# Designing a minibinder against a STAS/SEC14 domain-containing protein

A protein surface that mixes greasy side chains with exposed backbone poses two chemical problems at once. Nonpolar groups need a partner of matching shape, while backbone amides and carbonyls need hydrogen bonds to replace the water they lose on binding. Our target, a STAS/SEC14 domain-containing protein from Cytophagales, offers such a site. All structures and outcomes here come from a structural model, so they are plausible predictions that have not been verified by experiment.

Target sequence: MEILHNSKFYHIRYEKEHELFHYYHPPETLDMTAGQYLQELEIFIKHALKHKPKVVLGDMRDFNFIITPYIQEWIDEHLFTAMEAIGLQKNAILLTPQFIIQLSVKQAIEENPNATIKTRYFDNERAAREWLLA

Starting binder, a helical protein of 79 residues: MTKKERIDNILDIIKEIIDKYPGGAQFREEYEKLKAERNSKDLTIQQLLLFAAKILDKYAPEEGDEEEAVRFYERLQRQ

Modelled complex:
């Protein structure tokens, strides 16, 4: 396991044996601005282009940020475009039970009708990892 | 639109949300505090959006009113 990034808002780790990126958004995302979020996502893209993981496990259970339409468009144009280009296969997301925050995350993902990447939502890490590594 | 105008618009929508739900009154004290701080440079749009989301999250599933909650959320997003 290699630590790729560890900021106030975004922790990224690489499990080379599984070709897996794990990321975590801590509760401090409550203080994150849109510009800071885009900067964090640019860092994620940089590492993904370098390491070309096959699967991603995203831990968004503590995520305290609402993804607005401008950010949703950016994610579609840059993040998902890059993930498709490297051949990402599966994207597992651990979601908060908070309805509106969950909705904003799902809207960002579902506005990209990319059938090549399979995305699933989970409430526990064990189930997500079993699916990602199957 | 200026940050002040966006904040004022979002606060108006939050007041609508509070008034719509019978239990919304429990959030009125917090709402008045945020409104009193509306000119503070430390107040962010995200803080207001998260406050609105907390109220909607509490009532929309219980009321079976998720479609209306989405309409409020979409109005908030457009500010």
């Amino acid at each position: 396991m290699e630590i790729l990034h560890n900021s106030k808002f975004y922790h990224i780790r690489y499990e080379k044996e599984h070709e897996l990126f794990h990321y975590y958004h801590p509760p401090e995302t409550l203080d994150m601005t849109a510009g800071q979020y885009l900067q964090e996502l640019e860092i994620f893209i940089k590492h993904a282009l370098k390491h070309k993981p096959k699967v991603v496990l995203g831990d968004m259970r503590d995520f305290n940020f609402i993804i607005t339409p401008y950010i949703q468009e950016w994610i579609d144009e840059h993040l998902f475009t890059a993930m498709e280009a490297i051949g990402l296969q599966k994207n597992a997301i651990l979601l908060t039970p908070q309805f509106i925050i969950q909705l904003s995350v799902k809207q960002a993902i579902e506005e990209n009708p990319n059938a090549t990447i399979k995305t699933r939502y989970f409430d526990n890490e064990r189930a997500a990892r079993e699916w990602l590594l199957a | 639109m200026t940050k002040k105008e966006r904040i004022d618009n979002i606060l108006d929508i939050i007041k609508e949300i509070i008034d719509k739900y019978p239990g919304g009154a429990q959030f009125r004290e917090e709402y008045e505090k945020l409104k009193a701080e509306r000119n503070s440079k430390d107040l962010t749009i995200q803080q207001l959006l998260l406050f609105a989301a907390k109220i909607l999250d509490k009532y929309a599933p219980e009321e079976g009113d998720e479609e209306e909650a989405v309409r409020f959320y979409e109005r908030l997003q457009r500010q």

The site includes a target loop carrying Phe65 and Ile66 and a target helix carrying Phe99, Ile100 and Leu103. The binder faces them with its helices 3 and 4. Each step alters the best design so far and is compared with it.

## Step 1: Glu66Ser

Glu66, in helix 4 of the binder, rests against the target's Phe99. Replacing it with serine is predicted to be beneficial, and the substitution is carried forward. Ser66 only grazes the ring at this stage. A likely explanation is that a carboxylate is costly to hold beside a nonpolar surface, so removing the charge outweighs the loss of some contact.

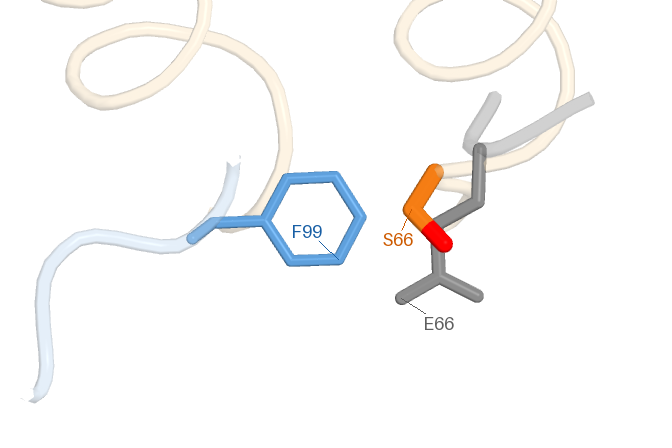
Glu66Ser beside the target's Phe99, with the old side chain in gray, the new one in orange and the target in blue. Here and below, any dashes link polar atoms that lie close in one sampled model; the text goes by what most predictions agree on, which may be fewer bonds.

## Step 2: Val70Tyr

The binder's Val70, a turn further along helix 4, touches the target's Phe99 and Leu103. Tyrosine here is expected to hurt, so valine stays. The new ring keeps the Leu103 contact and hydrogen bonds to the target's Gln107, but loses Phe99. The binder's Tyr73 also engages Gln107 and leaves the target's Ile66. The new hydrogen bonds apparently do not repay the lost nonpolar packing.

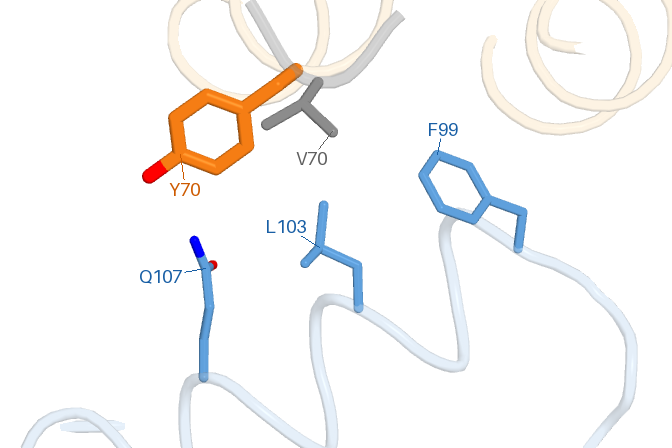
Val70Tyr with the target's Phe99, Leu103 and Gln107.

## Step 3: Leu49Phe/Leu50Ala

Both leucines lie in binder helix 3 and touch the target's Ile66, with Leu50 also reaching Ile101. The predicted effect of enlarging one and shrinking the other is strongly negative, and the pair is dropped. The model cannot place this binder reliably. The shape around Ile66 may be spoiled, though neither substitution can be blamed individually.

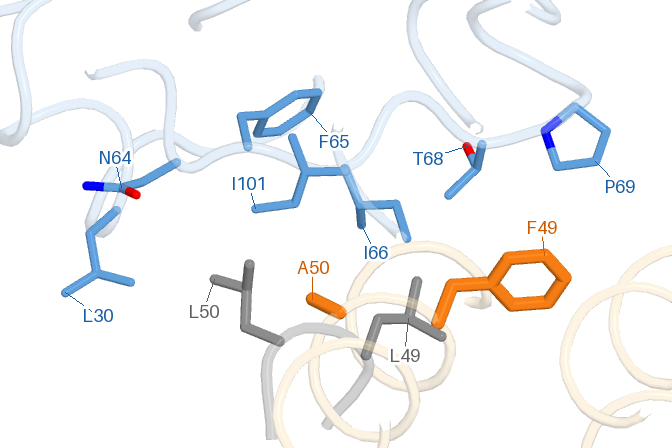
Leu49Phe/Leu50Ala with target residues including Phe65, Ile66 and Ile101.

## Step 4: Asp57Glu

Asp57, in binder helix 3, contacts the target's Gln98 and Phe99 and hydrogen bonds to the Phe99 backbone. Lengthening it to glutamate is predicted to diminish binding, and aspartate is retained. Glu57 makes the same contacts, so these do not explain the result. Perhaps the longer, more flexible side chain pays more to hold its carboxylate in place.

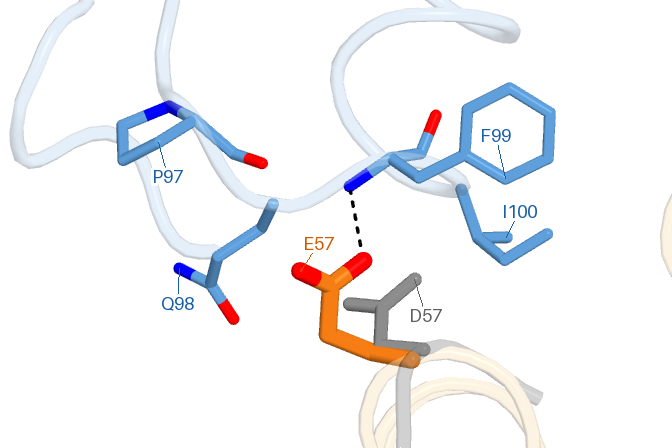
Asp57Glu with the target's Pro97, Gln98, Phe99 and Ile100.

## Step 5: Pro61Lys

Pro61 sits toward the end of binder helix 3 and has no lasting contact with the target. Lysine at this position is expected to enhance affinity and joins the best design so far. It also stays clear of the target, so any explanation is indirect. Removing proline restores a backbone NH and relaxes a geometric constraint, while lysine adds positive charge near an acidic stretch of the binder.

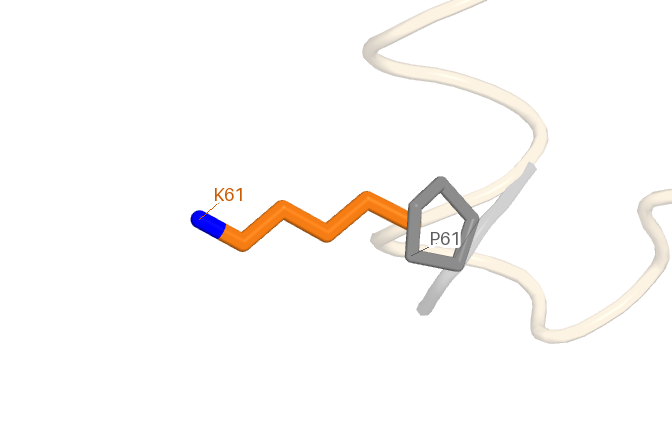
Pro61Lys, with no target residue near enough to be drawn.

## Step 6: Ile10Leu

The binder's Ile10 belongs to helix 1, away from the interface. Exchanging it for leucine is predicted to be neutral, and isoleucine is kept. Leu10 likewise does not engage the target, and the fold probably accommodates either of these equally sized nonpolar isomers.

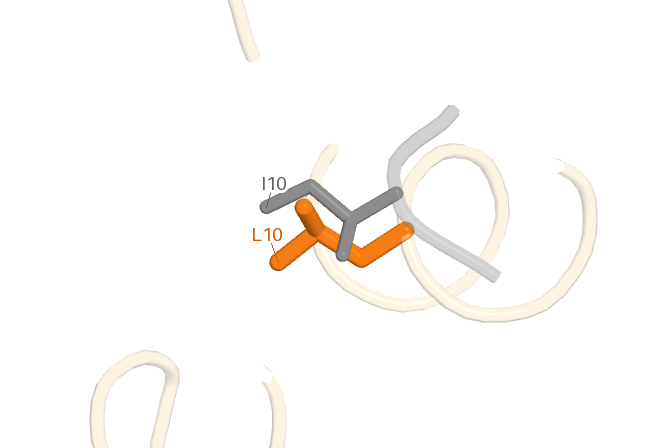
Ile10Leu, with no target residue within drawing range.

## Step 7: Arg6Lys

Arg6, also in binder helix 1, has no regular partner on the target. Lysine is expected to leave affinity about unchanged and is not adopted. It gains no partner and preserves the positive charge, which plausibly accounts for the indifference.

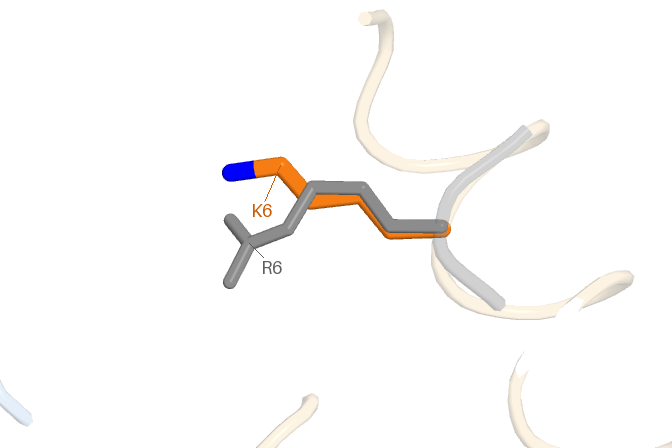
Arg6Lys, too far from the target for any of its residues to appear.

## Step 8: Leu50Met

The binder's Leu50 lies against Ile66 in the target loop. Methionine is predicted to be strongly deleterious, and leucine remains. Met50 actually reaches more of the target, touching Leu30, Asn64, Phe65, Ile66 and Ile101. However, the binder's Gln46 loses its packing against Ile66, and its Asp57 loses both packing against Phe99 and a hydrogen bond to the Ile100 backbone. The longer side chain seems to unseat helix 3, showing why a substitution must be judged across the whole interface.

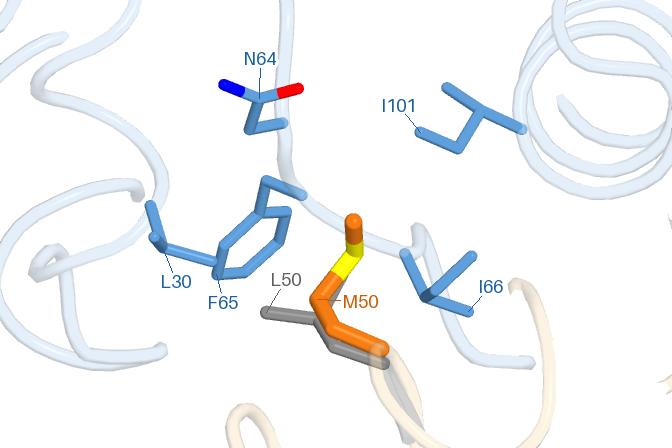
Leu50Met with the target's Leu30, Asn64, Phe65, Ile66 and Ile101.

## Step 9: Leu49Gln/Leu50Ala

Here the two binder leucines that cover the target's Ile66 become a polar amide and a methyl group. The pair is expected to reduce affinity sharply and is discarded. No dependable binding arrangement emerges, possibly because Ile66 loses much of its nonpolar cover. Leu50Ala is shared with step 3, but both variants also alter position 49, so its own effect is unresolved.

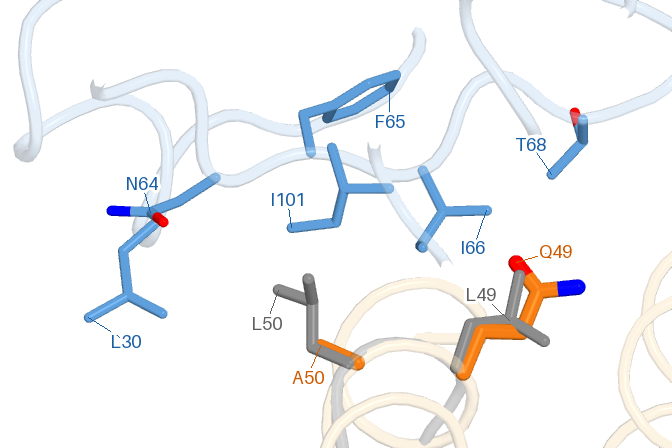
Leu49Gln/Leu50Ala, laid onto the earlier design's pose, with target residues including Phe65, Ile66 and Ile101.

## Step 10: Leu50Lys

This substitution puts a charged side chain in place of the binder's Leu50, again a partner of the target's Ile66. It is predicted to diminish binding greatly, so leucine stays. Lys50 hydrogen bonds to the backbone of the target's Leu30 but gives up Ile66, and the binder's Ala60 loses contact with the target's Phe99. Taken with methionine, this suggests that the position suits a compact, branched hydrocarbon better than a long, flexible chain.

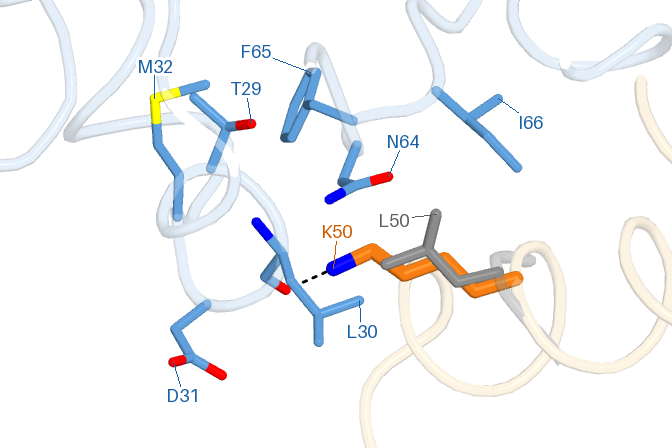
Leu50Lys with target residues including Leu30, Met32, Phe65 and Ile66.

## Step 11: Leu49Val/Tyr73Ser

The binder's Leu49 touches the target's Ile66, while Tyr73, in binder helix 4, spans the target's Ile66, Ile100 and Leu103. Shrinking both has a large negative predicted effect, and neither change is kept. The binder's placement becomes uncertain. The combined loss of bulk probably leaves a gap where the target's loop and helix meet, but the two contributions cannot be separated.

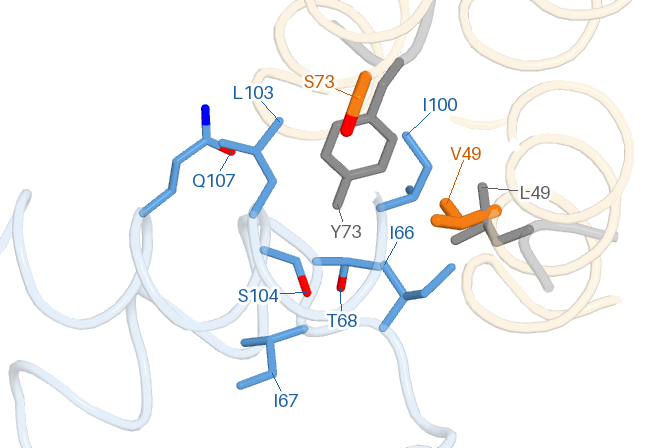
Leu49Val/Tyr73Ser with target residues including Ile66, Ile100 and Leu103.

## Step 12: Ala53Gly

Ala53, in binder helix 3, presses its methyl group against the target's Ile100. Glycine is expected to hurt considerably, and alanine is retained. Gly53 hardly reaches Ile100. The binder's Leu50 picks up the target's Ile101, while its Ala60 loses Phe99. Deleting the methyl probably both opens a cavity and destabilizes the helix, since glycine favors a flexible backbone.

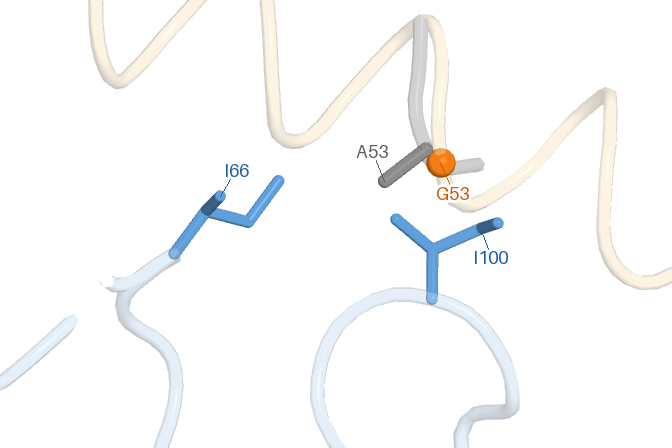
Ala53Gly with the target's Ile66 and Ile100.

## Step 13: Asp57Trp

In the best design so far, the binder's Asp57 touches the target's Phe99 and hydrogen bonds to the backbone of Phe99 and Ile100. Tryptophan is predicted to be highly deleterious and is set aside. The model finds no trustworthy pose for it. Backbone NH groups at the start of a helix need acceptors, which a bulky indole cannot supply. Together with the glutamate result, this suggests that both the carboxylate and its short reach matter.

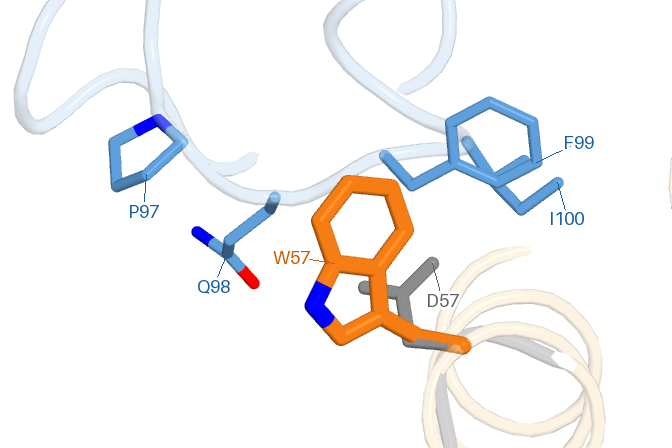
Asp57Trp, laid onto the earlier design's pose, with the target's Pro97, Gln98, Phe99 and Ile100.

## Step 14: Gln46Glu/Leu50Pro

Gln46, in binder helix 3, lies against the target's Phe65 and Ile66 and hydrogen bonds to the Ile66 backbone. The binder's Leu50 also touches Ile66. Changing them to glutamate and proline is predicted to diminish binding severely, and both originals stay.

The binder shifts along the target. Glu46 hydrogen bonds to the target's Thr68 and touches its Tyr70, and Pro50 also meets Thr68. The binder's Ala53 now reaches Ile66, and Asp57 gains Ile100 packing and a bond to the Ile101 backbone. Meanwhile, binder Leu49 leaves Ile66, and binder Ala60 and Val70 leave Phe99. Proline may distort the helix, and glutamate lacks glutamine's side-chain hydrogen bond donor, so either could contribute.

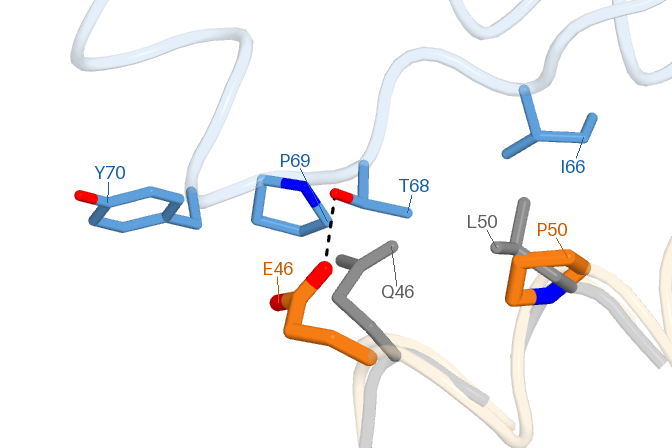
Gln46Glu/Leu50Pro, with the old binder laid onto the new pose, beside the target's Ile66, Thr68, Pro69 and Tyr70.

## Step 15: Gln46Leu

Now the binder's Gln46 changes alone, with its contacts to the target's Phe65 and Ile66 at stake. Leucine is expected to reduce affinity substantially and is not carried forward. The model no longer settles on a convincing complex. Although leucine looks suited to these nonpolar neighbors, it cannot hydrogen bond to the Ile66 backbone, and that bond probably helps position helix 3.

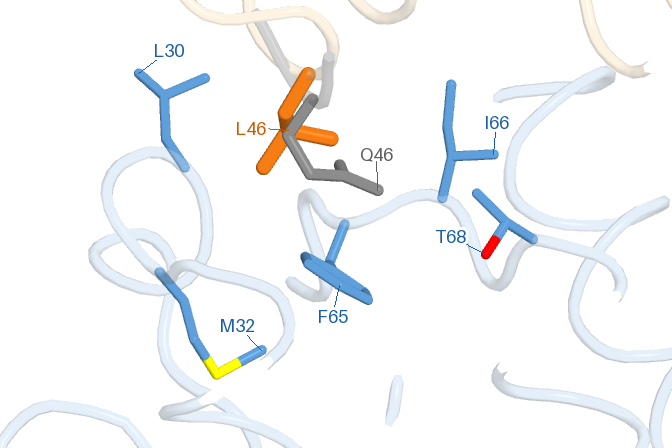
Gln46Leu with the target's Leu30, Met32, Phe65, Ile66 and Thr68.

## Step 16: Ala69Val/Tyr73Lys

In binder helix 4, Ala69 only brushes the target's Phe99 and Ile100, whereas Tyr73 lies against the target's Ile66, Ile100 and Leu103. The predicted effect of this pair is strongly negative, so both are reverted. The binding mode is left undefined. Lysine could put a charge on the nonpolar patch, and valine could crowd the interface. As in step 11, the tyrosine is lost alongside another change, so its importance remains an inference.

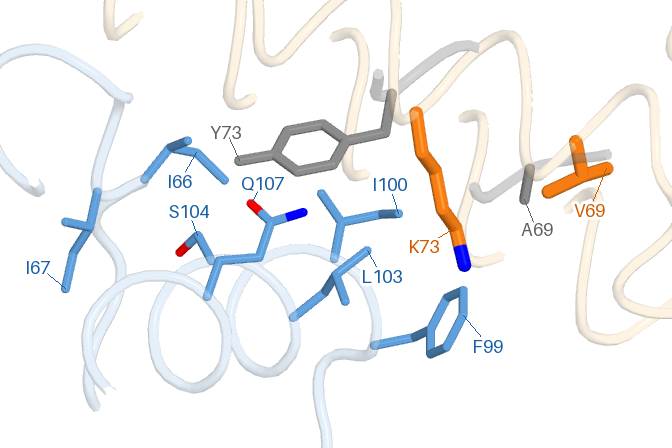
Ala69Val/Tyr73Lys, laid onto the earlier design's pose, with target residues including Ile66, Phe99, Ile100 and Leu103.

## Step 17: Glu62Asp/Glu68Lys

The binder's Glu62, in helix 3, and Glu68, in helix 4, have no persistent contact with the target. Shortening the first and reversing the charge of the second is predicted to boost binding, and both are kept. Neither new residue engages the target, and the binder's Ala60 loses its Phe99 contact, so contacts do not explain the gain. Reduced repulsion within this acidic stretch of the binder is one possibility, but neither substitution was tried alone.

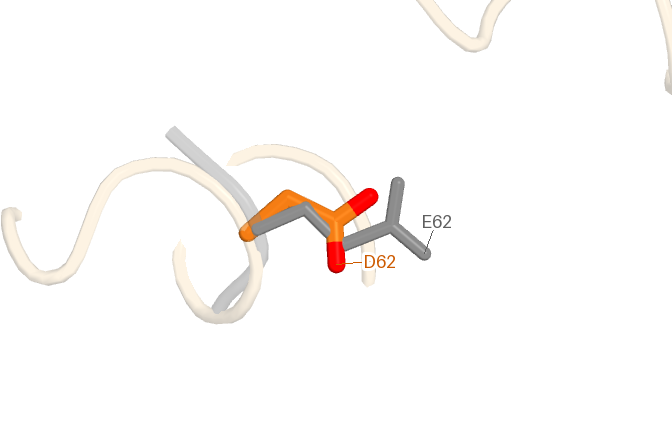
Glu62Asp, with no target residue close enough to be shown.

## The resulting design

The best design overall carries Pro61Lys/Glu62Asp/Glu66Ser/Glu68Lys. It is predicted to bind far better than the starting design, and its interface is modelled with confidence. Of the changed residues, only Ser66 touches the target, resting against Phe99 in this complex.

Final sequence: MTKKERIDNILDIIKEIIDKYPGGAQFREEYEKLKAERNSKDLTIQQLLLFAAKILDKYAKDEGDSEKAVRFYERLQRQ

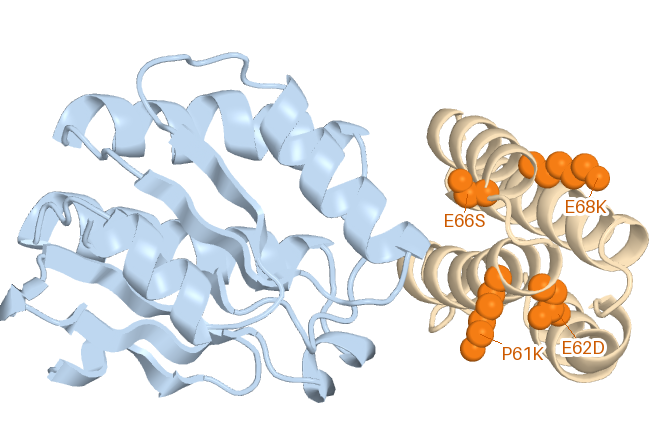
The whole final complex, with the target in pale blue, the binder in pale orange and the side chains that differ from the start as orange spheres.

## What this target wants from a binder

The predictions favor a closely fitted nonpolar center. Binder Leu49 and Leu50 cover the target's Ile66, Ala53 and Leu56 meet its Ile100, and Val70 meets its Phe99 and Leu103. The aromatic ring of binder Tyr73 bridges the target's Ile66, Ile100 and Leu103. Single substitutions support leucine at 50, alanine at 53 and valine at 70, whereas positions 49 and 73 were changed only in pairs and 56 was never varied.

On either side of that center, the predictions favor polar groups that reach the target's backbone: an amide at binder position 46 for Ile66, and a short carboxylate at 57 for Phe99 and Ile100. A small, uncharged residue suits binder position 66, beside Phe99. Further gains may come from adjusting backbone flexibility and charge near the junction of helices 3 and 4.

The changes to avoid, according to the model, are long or charged side chains at binder position 50, glycine at 53, a large ring at 70, and replacements that remove or lengthen the backbone-binding groups at 46 and 57. New contacts are not expected to help when they displace the ones that seat the binder.